The target is a bacterial glycosyltransferase.

Target sequence: MILVTVGTQFGFDRLIQWMDEWAAVHPDVDVFAQIGDGDFKPAHMRWTREISPMDFPSVISAASAIVSHAGMGTIISANLSSKTIIIVPRRAGLGEHRNEHQLATARRFSDLPGCRVAETQKQLDTHLASLDSSISASMGAAAGDLSQKIFEFLEREPSA

Starting nanobody, numbered sequentially along the chain: EVQLVESGGGLVKPGGSLRLSCAASGFTISDYLMAWFRQAPGKEREFVSAILNDGGTYYADSVKGRFTISRDNAKNSLYLQMNSLRAEDTAVYYCAAFGFDDDIDTLGYWGQGTLVTVSS

The predicted pose of the binder on its target:
């Protein structure tokens, strides 16, 4: 099962439409989408608006791969659970976010084992086609790299 | 108002034990990925341990078998039991919280840190 998640705060119709189009031509693949407050309702994949925080680790564990917005908890949870994640950042230029911080987050994690970034539908389709070669991301090396990626963000806002 | 406040740091001899606490306010810790990080002098901050919403736990290889992460949802608190301490465990220890559906410009919530010194 491929999990698609956009969080609960905002819709992400562009990502949901891209994944619905992909699911339409891959009917043998089980796709489950958390669509949030979005207006687009998928025709070719299963969907819900929300997944409770308590259930989310179990849903990630059941997934073979994850397609997600650039949420820190989702990226970290996928990495700790050895799941391949394809990150599609929201864009301020398309009215999906107030700034381009999701794009910066996505690009920073692009070198993390098991992380892929798709800024276009073509890139998303390419990453989805290569999933069988990427399913079993490493745990040990990922933990060290994860600390470094998180630390690099914090250097701009050190704690008092 | 979100706050994370660490406590329980101090001076301990090699082979000793300490228990770190992190009191959270302004959010429910069971809704978040909760983690411990540490920063030794002159080094970058590194991952120590995490506990997921469902209670699943993860450890850095350097602490596995010696450290135990836990939480008390009734007290809204996160803990790190540190046993068999070594000089290389000397660091400032930070409590952190990361939301799963937080797609806003947050880099997680972080405490101010508590100093652990392991010295003979």

Every structure and outcome here is a computed prediction, plausible but untested by experiment.

## Step 1: N53P

True or false: N53P, in the binder's CDR2, is predicted to weaken binding relative to the starting design.

Result: False. Predicted binding tightens, and this becomes the best design so far.

The asparagine lies against target P53 and P57, while the proline keeps only the contact with target P53. Binder L107 also loses target F153. Added contacts cannot explain the gain, but proline restricts the backbone and may steady CDR2 in a useful shape.

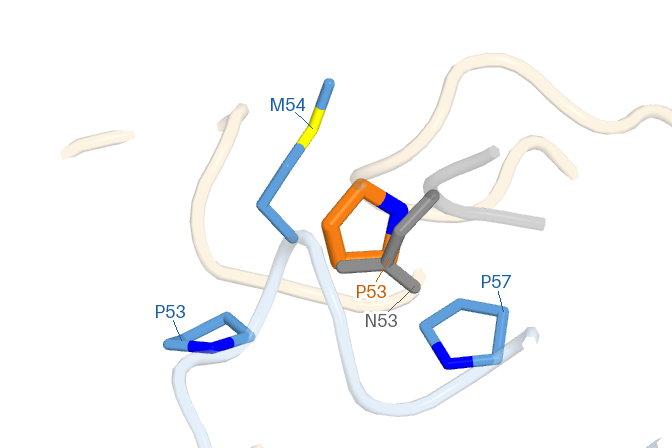
N53P, with the old side chain in gray, the new one in orange, and target P53, M54 and P57 in blue. These views use one predicted model apiece and draw its polar contacts as dashes; the text goes by what most predictions agree on, which may be fewer bonds.

## Step 2: D105I

Is D105I, in CDR3, a gain, a loss or neutral for predicted binding?

Result: A large loss, so the aspartate stays.

Binder D105 only grazes target H97, R98, N99 and H101, yet with isoleucine the binder cannot be placed reliably. That target stretch is polar and includes a positive charge, so it plausibly suits an acidic neighbour better than a hydrophobic one.

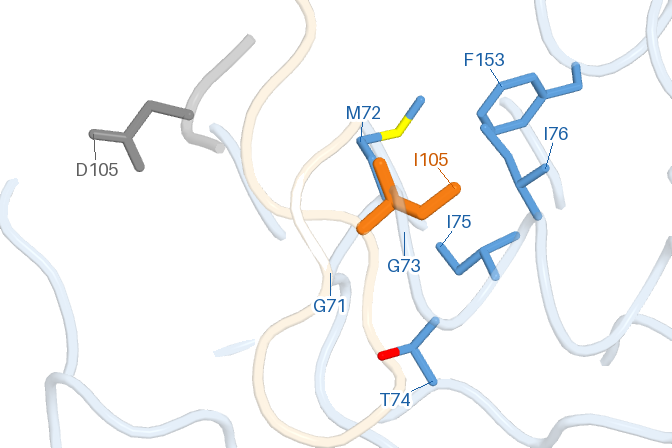
D105I laid onto the earlier design's pose, with target G71 through I76 and F153.

## Step 3: F100D

Going by the predictions, is the CDR3 mutation F100D worth pursuing?

Result: Not for binding, which is predicted to stay about the same. The phenylalanine is kept.

The ring rests against target F56 and G73. Aspartate instead meets target H69, G71 and T74, hydrogen bonding to both the backbone and side chain of T74. These polar interactions seem to make up for the lost aromatic packing.

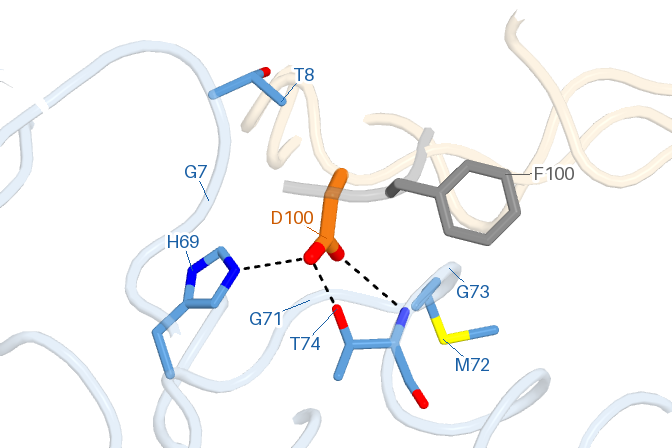
F100D among target residues including H69, G71, G73 and T74.

## Step 4: L33I/A50F

What does L33I/A50F, spanning CDR1 and CDR2, do to predicted affinity?

Result: It lowers it sharply, and neither mutation is kept.

Binder L33 sits against target I76, and binder A50 just reaches target L80. The variant has no dependable binding position. A phenyl ring may be too bulky for the alanine's space, or isoleucine may fit poorly, but the two effects cannot be separated here.

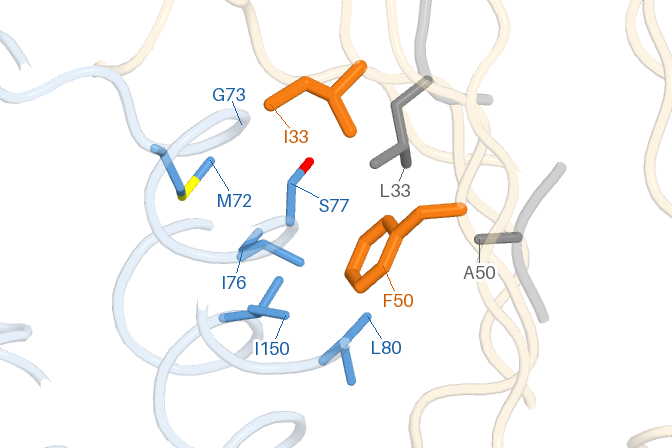
L33I/A50F with target M72, G73, I76, S77, L80 and I150.

## Step 5: L33V

Is L33V, in CDR1, a favourable change for predicted binding?

Result: Yes, favourable. It joins N53P in the best design so far.

Where leucine presses against target I76, the shorter valine only brushes target G73, I76 and S77. Elsewhere, binder F37 picks up target S147, and binder L107 regains target F153. A smaller hydrophobic side chain facing this target helix may let the rest of the nanobody settle closer.

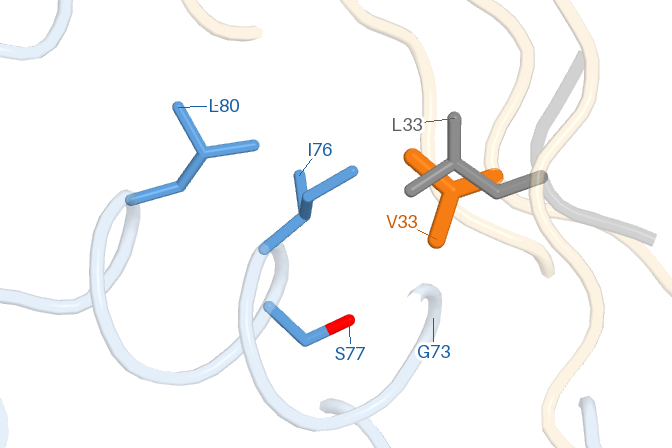
L33V beside target G73, I76, S77 and L80.

## Step 6: F98A

Is modelled binding worse or better with F98A in CDR3?

Result: Far worse, so the phenylalanine remains.

Its ring contacts two hydrophobic target residues, I76 and I150. Alanine manages only a faint touch on target M72, and the binder adopts a different pose. The ring probably acts as an anchor, covering a nonpolar patch that a methyl group cannot span.

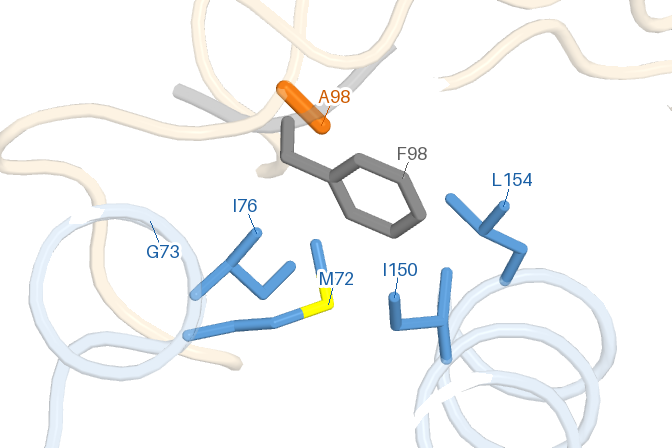
F98A with target M72, G73, I76, I150 and L154.

## Step 7: G99L

True or false: with G99L in CDR3, the binder is expected to bind less tightly than the best design so far.

Result: True, by a wide margin. The glycine stays.

Both residues make the same backbone-to-backbone hydrogen bond with target G73, so the contacts do not explain the drop. Glycine can adopt backbone angles that strain other residues, and the loop may need that freedom.

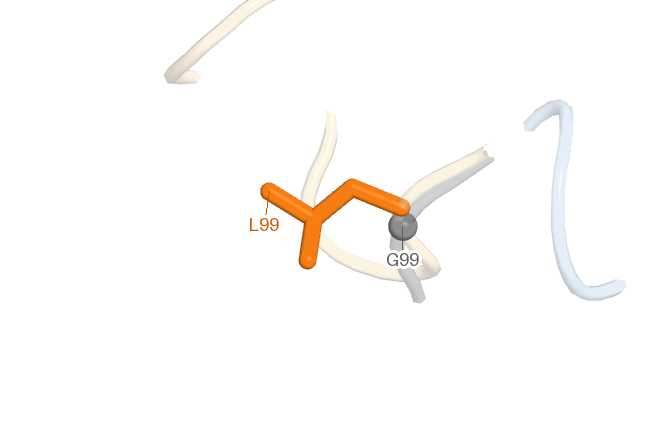
Close-up of G99L, with no target residue near enough to be drawn.

## Step 8: P53E/D101N

Does P53E/D101N, in CDR2 and CDR3, count as a gain, a loss or neutral for computed binding?

Result: A large loss, and the pair is set aside.

The glutamate keeps the proline's contact with target P53 and adds target P57. Binder D101 lies against target T8, which asparagine hardly reaches. Binder F100 also loses target G73 and T74, and binder L107 loses target E157. Giving up either the proline's rigidity or the aspartate's charge could be responsible.

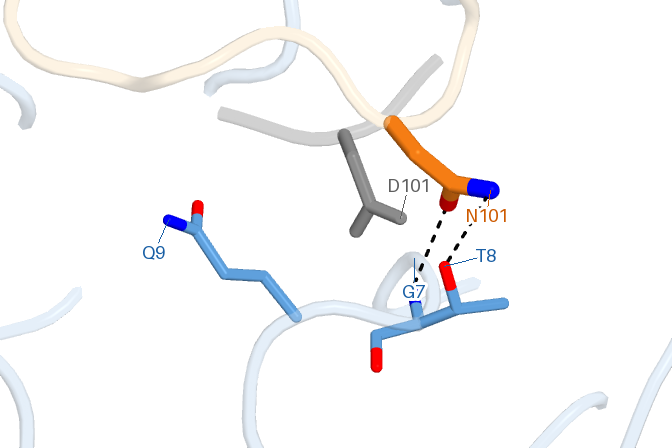
The D101N mutation beside target G7, T8 and Q9.

## Step 9: L52H

Is L52H, in CDR2, worth pursuing for binding?

Result: No, it is predicted to bind far worse, and the leucine is retained.

Leucine leans on target P57, whereas histidine meets target I76 and S77 in a shifted pose. Binder D103 loses target F10, and binder L107 loses target L154 and E157. The nonpolar ring of target P57 likely suits an aliphatic partner better than a flat, polar imidazole.

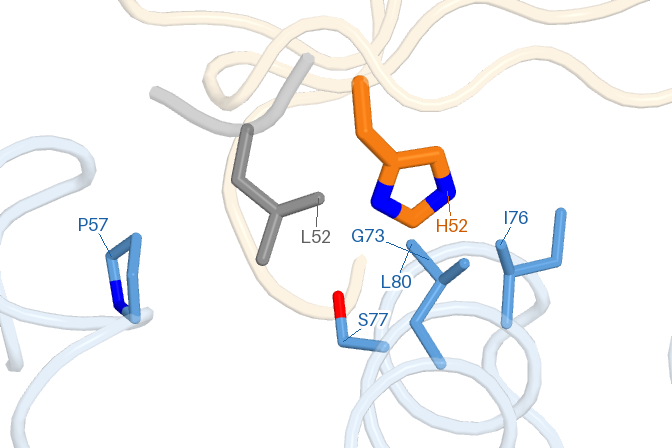
L52H with target P57, G73, I76, S77 and L80.

## Step 10: G56S/Y59R

What does the CDR2 pair G56S/Y59R do to the binder's modelled affinity?

Result: It raises it. Both mutations join L33V and N53P in the best design so far.

Neither position has a lasting contact with the target, before or after. The pose shifts, and binder F37, F47 and D101 lose their packing against target S147, A143 and T8, respectively. The contacts leave this gain unexplained. An indirect effect on loop shape is possible, and neither mutation can be credited alone.

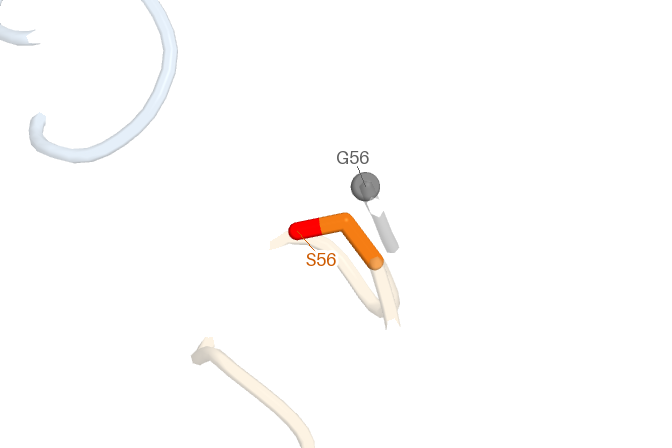
Close-up of G56S, with no target residue within drawing range.

## Step 11: D105I

With L33V and G56S/Y59R now in place, is D105I favourable for predicted binding?

Result: No, it is strongly unfavourable, and the aspartate stays.

Binder D105 now rests against target Q102, another polar residue. As in step 2, isoleucine leaves the binder without a trustworthy placement. The same outcome in two backgrounds suggests that the aspartate matters, either for facing polar target surface or for shaping CDR3.

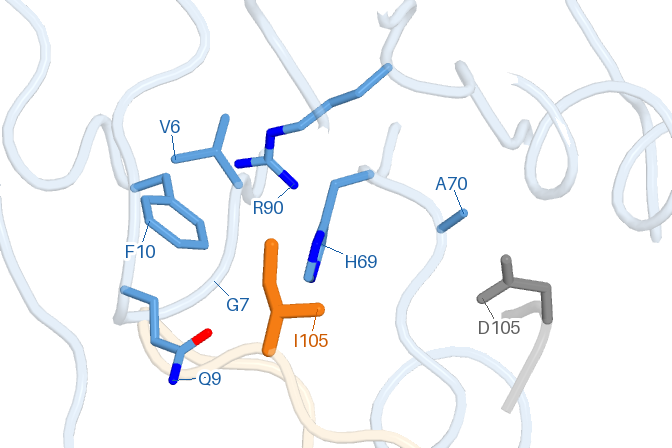
D105I laid onto the earlier design's pose, with target residues including Q9, F10, H69, A70 and R90.

## Step 12: L52F

Does predicted binding get worse or better with L52F in CDR2?

Result: Much worse, so the best design so far is unchanged.

Phenylalanine trades the leucine's contact with target P57 for target S77 and L80. Binder D101 recovers its packing against target T8, but binder D54 loses target M54. Since histidine also leaves target P57, shape seems to matter here: neither a polar ring nor a hydrophobic one replaces leucine.

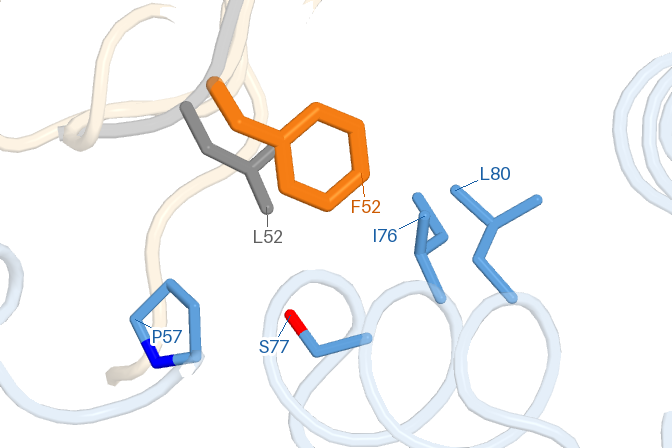
L52F beside target P57, I76, S77 and L80.

## Step 13: Y58I/F100S

True or false: Y58I/F100S, in CDR2 and CDR3, is predicted to loosen binding.

Result: True, and the drop is large. Neither mutation is carried forward.

Binder Y58 lies against target L80, but isoleucine meets target S147, I150 and F151 as the pose shifts. Binder F100 contacts target P53, F56, G73 and T74, with a backbone hydrogen bond to target H69. Serine keeps target F56 and bonds through its backbone to target T74.

Binder D31, Y32 and F47 gain contacts, while binder L52, P53 and D54 lose target P57, P53 and M54, respectively. The tolerance of F100D in step 3 hints that losing the tyrosine is the costlier change, though that involves a different substitution and background.

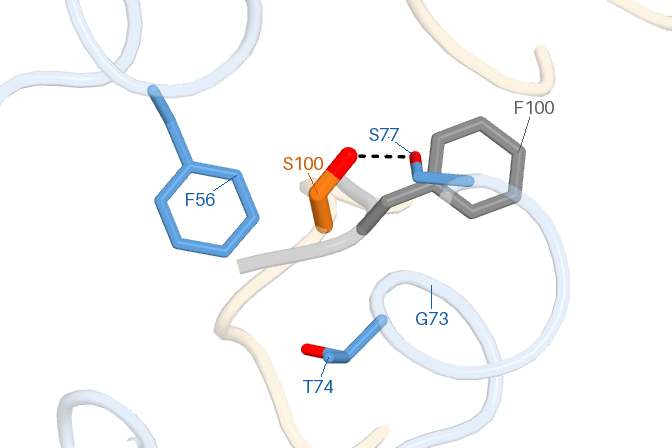
F100S, with the old binder laid onto the new pose, beside target F56, G73, T74 and S77.

## Step 14: F98I

Gain, loss or neutral: which describes predicted binding with F98I in CDR3?

Result: A large loss, and the phenylalanine is kept.

In this background the ring contacts target M72 and I76. With isoleucine, no reliable arrangement of the complex emerges. Together with F98A, this suggests that being nonpolar is not enough, and that the patch needs the reach or flat face of the ring.

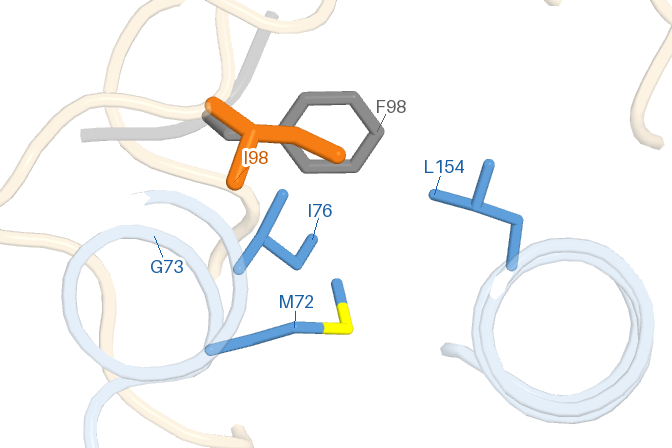
F98I with target M72, G73, I76 and L154.

## Step 15: I104Y

Is the CDR3 mutation I104Y worth taking further?

Result: No, modelled binding is worse, so the isoleucine stays.

Binder I104 nestles among target A70, M72, I75, Q102, A106 and F109, and shares a backbone hydrogen bond with target A70. Tyrosine gives these up for target R98, and the pose shifts. Binder F98 swaps target M72 for I150, while binder F37 gains target S147. The mostly hydrophobic pocket is probably too tight for a long ring with a polar tip.

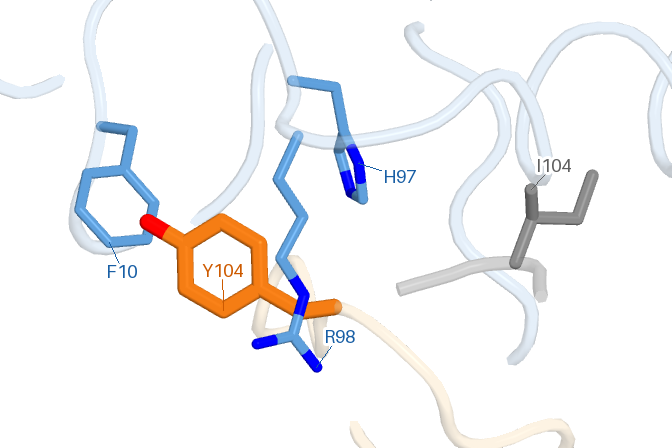
I104Y, with the old binder laid onto the new pose, near target F10, H97 and R98.

## Step 16: P53Y

What happens to computed affinity with P53Y in the binder's CDR2?

Result: It falls steeply, and the proline is retained.

The binder's proline contacts target P53, whereas tyrosine reaches target F56 and P57. Binder D54 loses target M54, although binder D101 gains packing against target G7 and T8 and a hydrogen bond to the T8 backbone. As in step 1, proline's hold on the loop may be worth more than extra contacts.

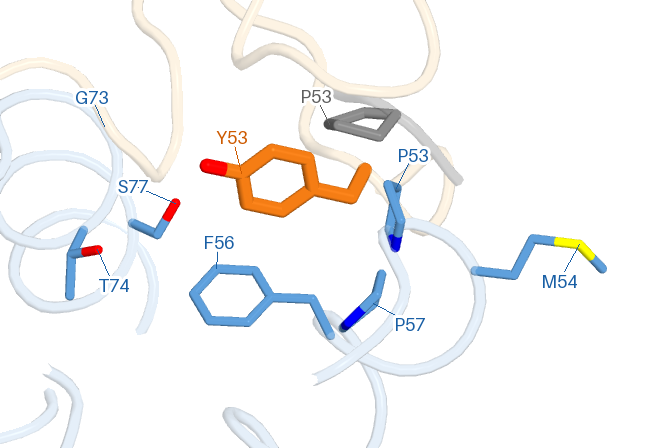
P53Y among target residues including P53, M54, F56 and P57.

## The best design

The best design overall carries L33V/N53P/G56S/Y59R. It is predicted to bind far better than the starting nanobody, with moderate confidence in the modelled interface.

Final sequence: EVQLVESGGGLVKPGGSLRLSCAASGFTISDYVMAWFRQAPGKEREFVSAILPDGSTYRADSVKGRFTISRDNAKNSLYLQMNSLRAEDTAVYYCAAFGFDDDIDTLGYWGQGTLVTVSS

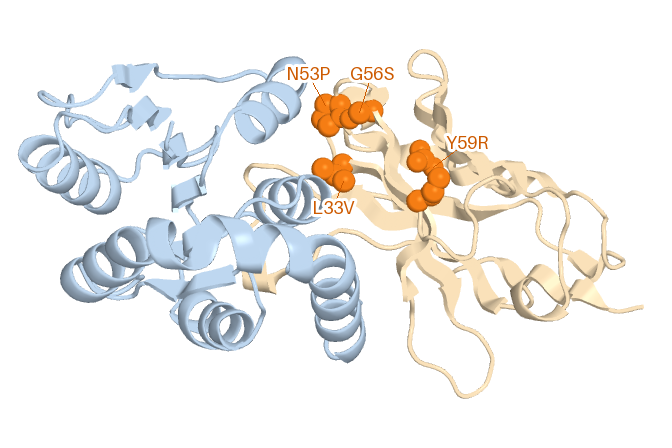
The whole final complex, with the target in pale blue, the binder in pale orange and the side chains that differ from the start as orange spheres.

## What this target wants

The predictions favour a binder whose CDR3 grips the target from H69 to I76. That means an aromatic ring at binder position 98 against target M72 and I76, glycine at 99, and isoleucine at 104 in the neighbouring hydrophobic pocket. Aspartate is preferred over isoleucine at binder position 105, and binder D101 supplies a hydrogen bond to target T8. Binder position 100 looks more forgiving, accepting either phenylalanine or aspartate in the background tested.

Around that core, the predictions favour modest nonpolar side chains on the binder: valine at 33 against target G73, leucine at 52 against target P57, and proline at 53 against target P53. Binder Y58 and framework F47 cover target L80, while binder F37 and F47 meet target F151. Binder S56 and R59 help as a pair, without steady contacts of their own.

The changes to avoid in the binder are aromatic rings at 52, 53 or 104, smaller aliphatic residues at 98, leucine at 99 and isoleucine at 105. L33I/A50F, P53E/D101N and Y58I/F100S are also predicted to weaken binding greatly, though the blame within each pair remains open.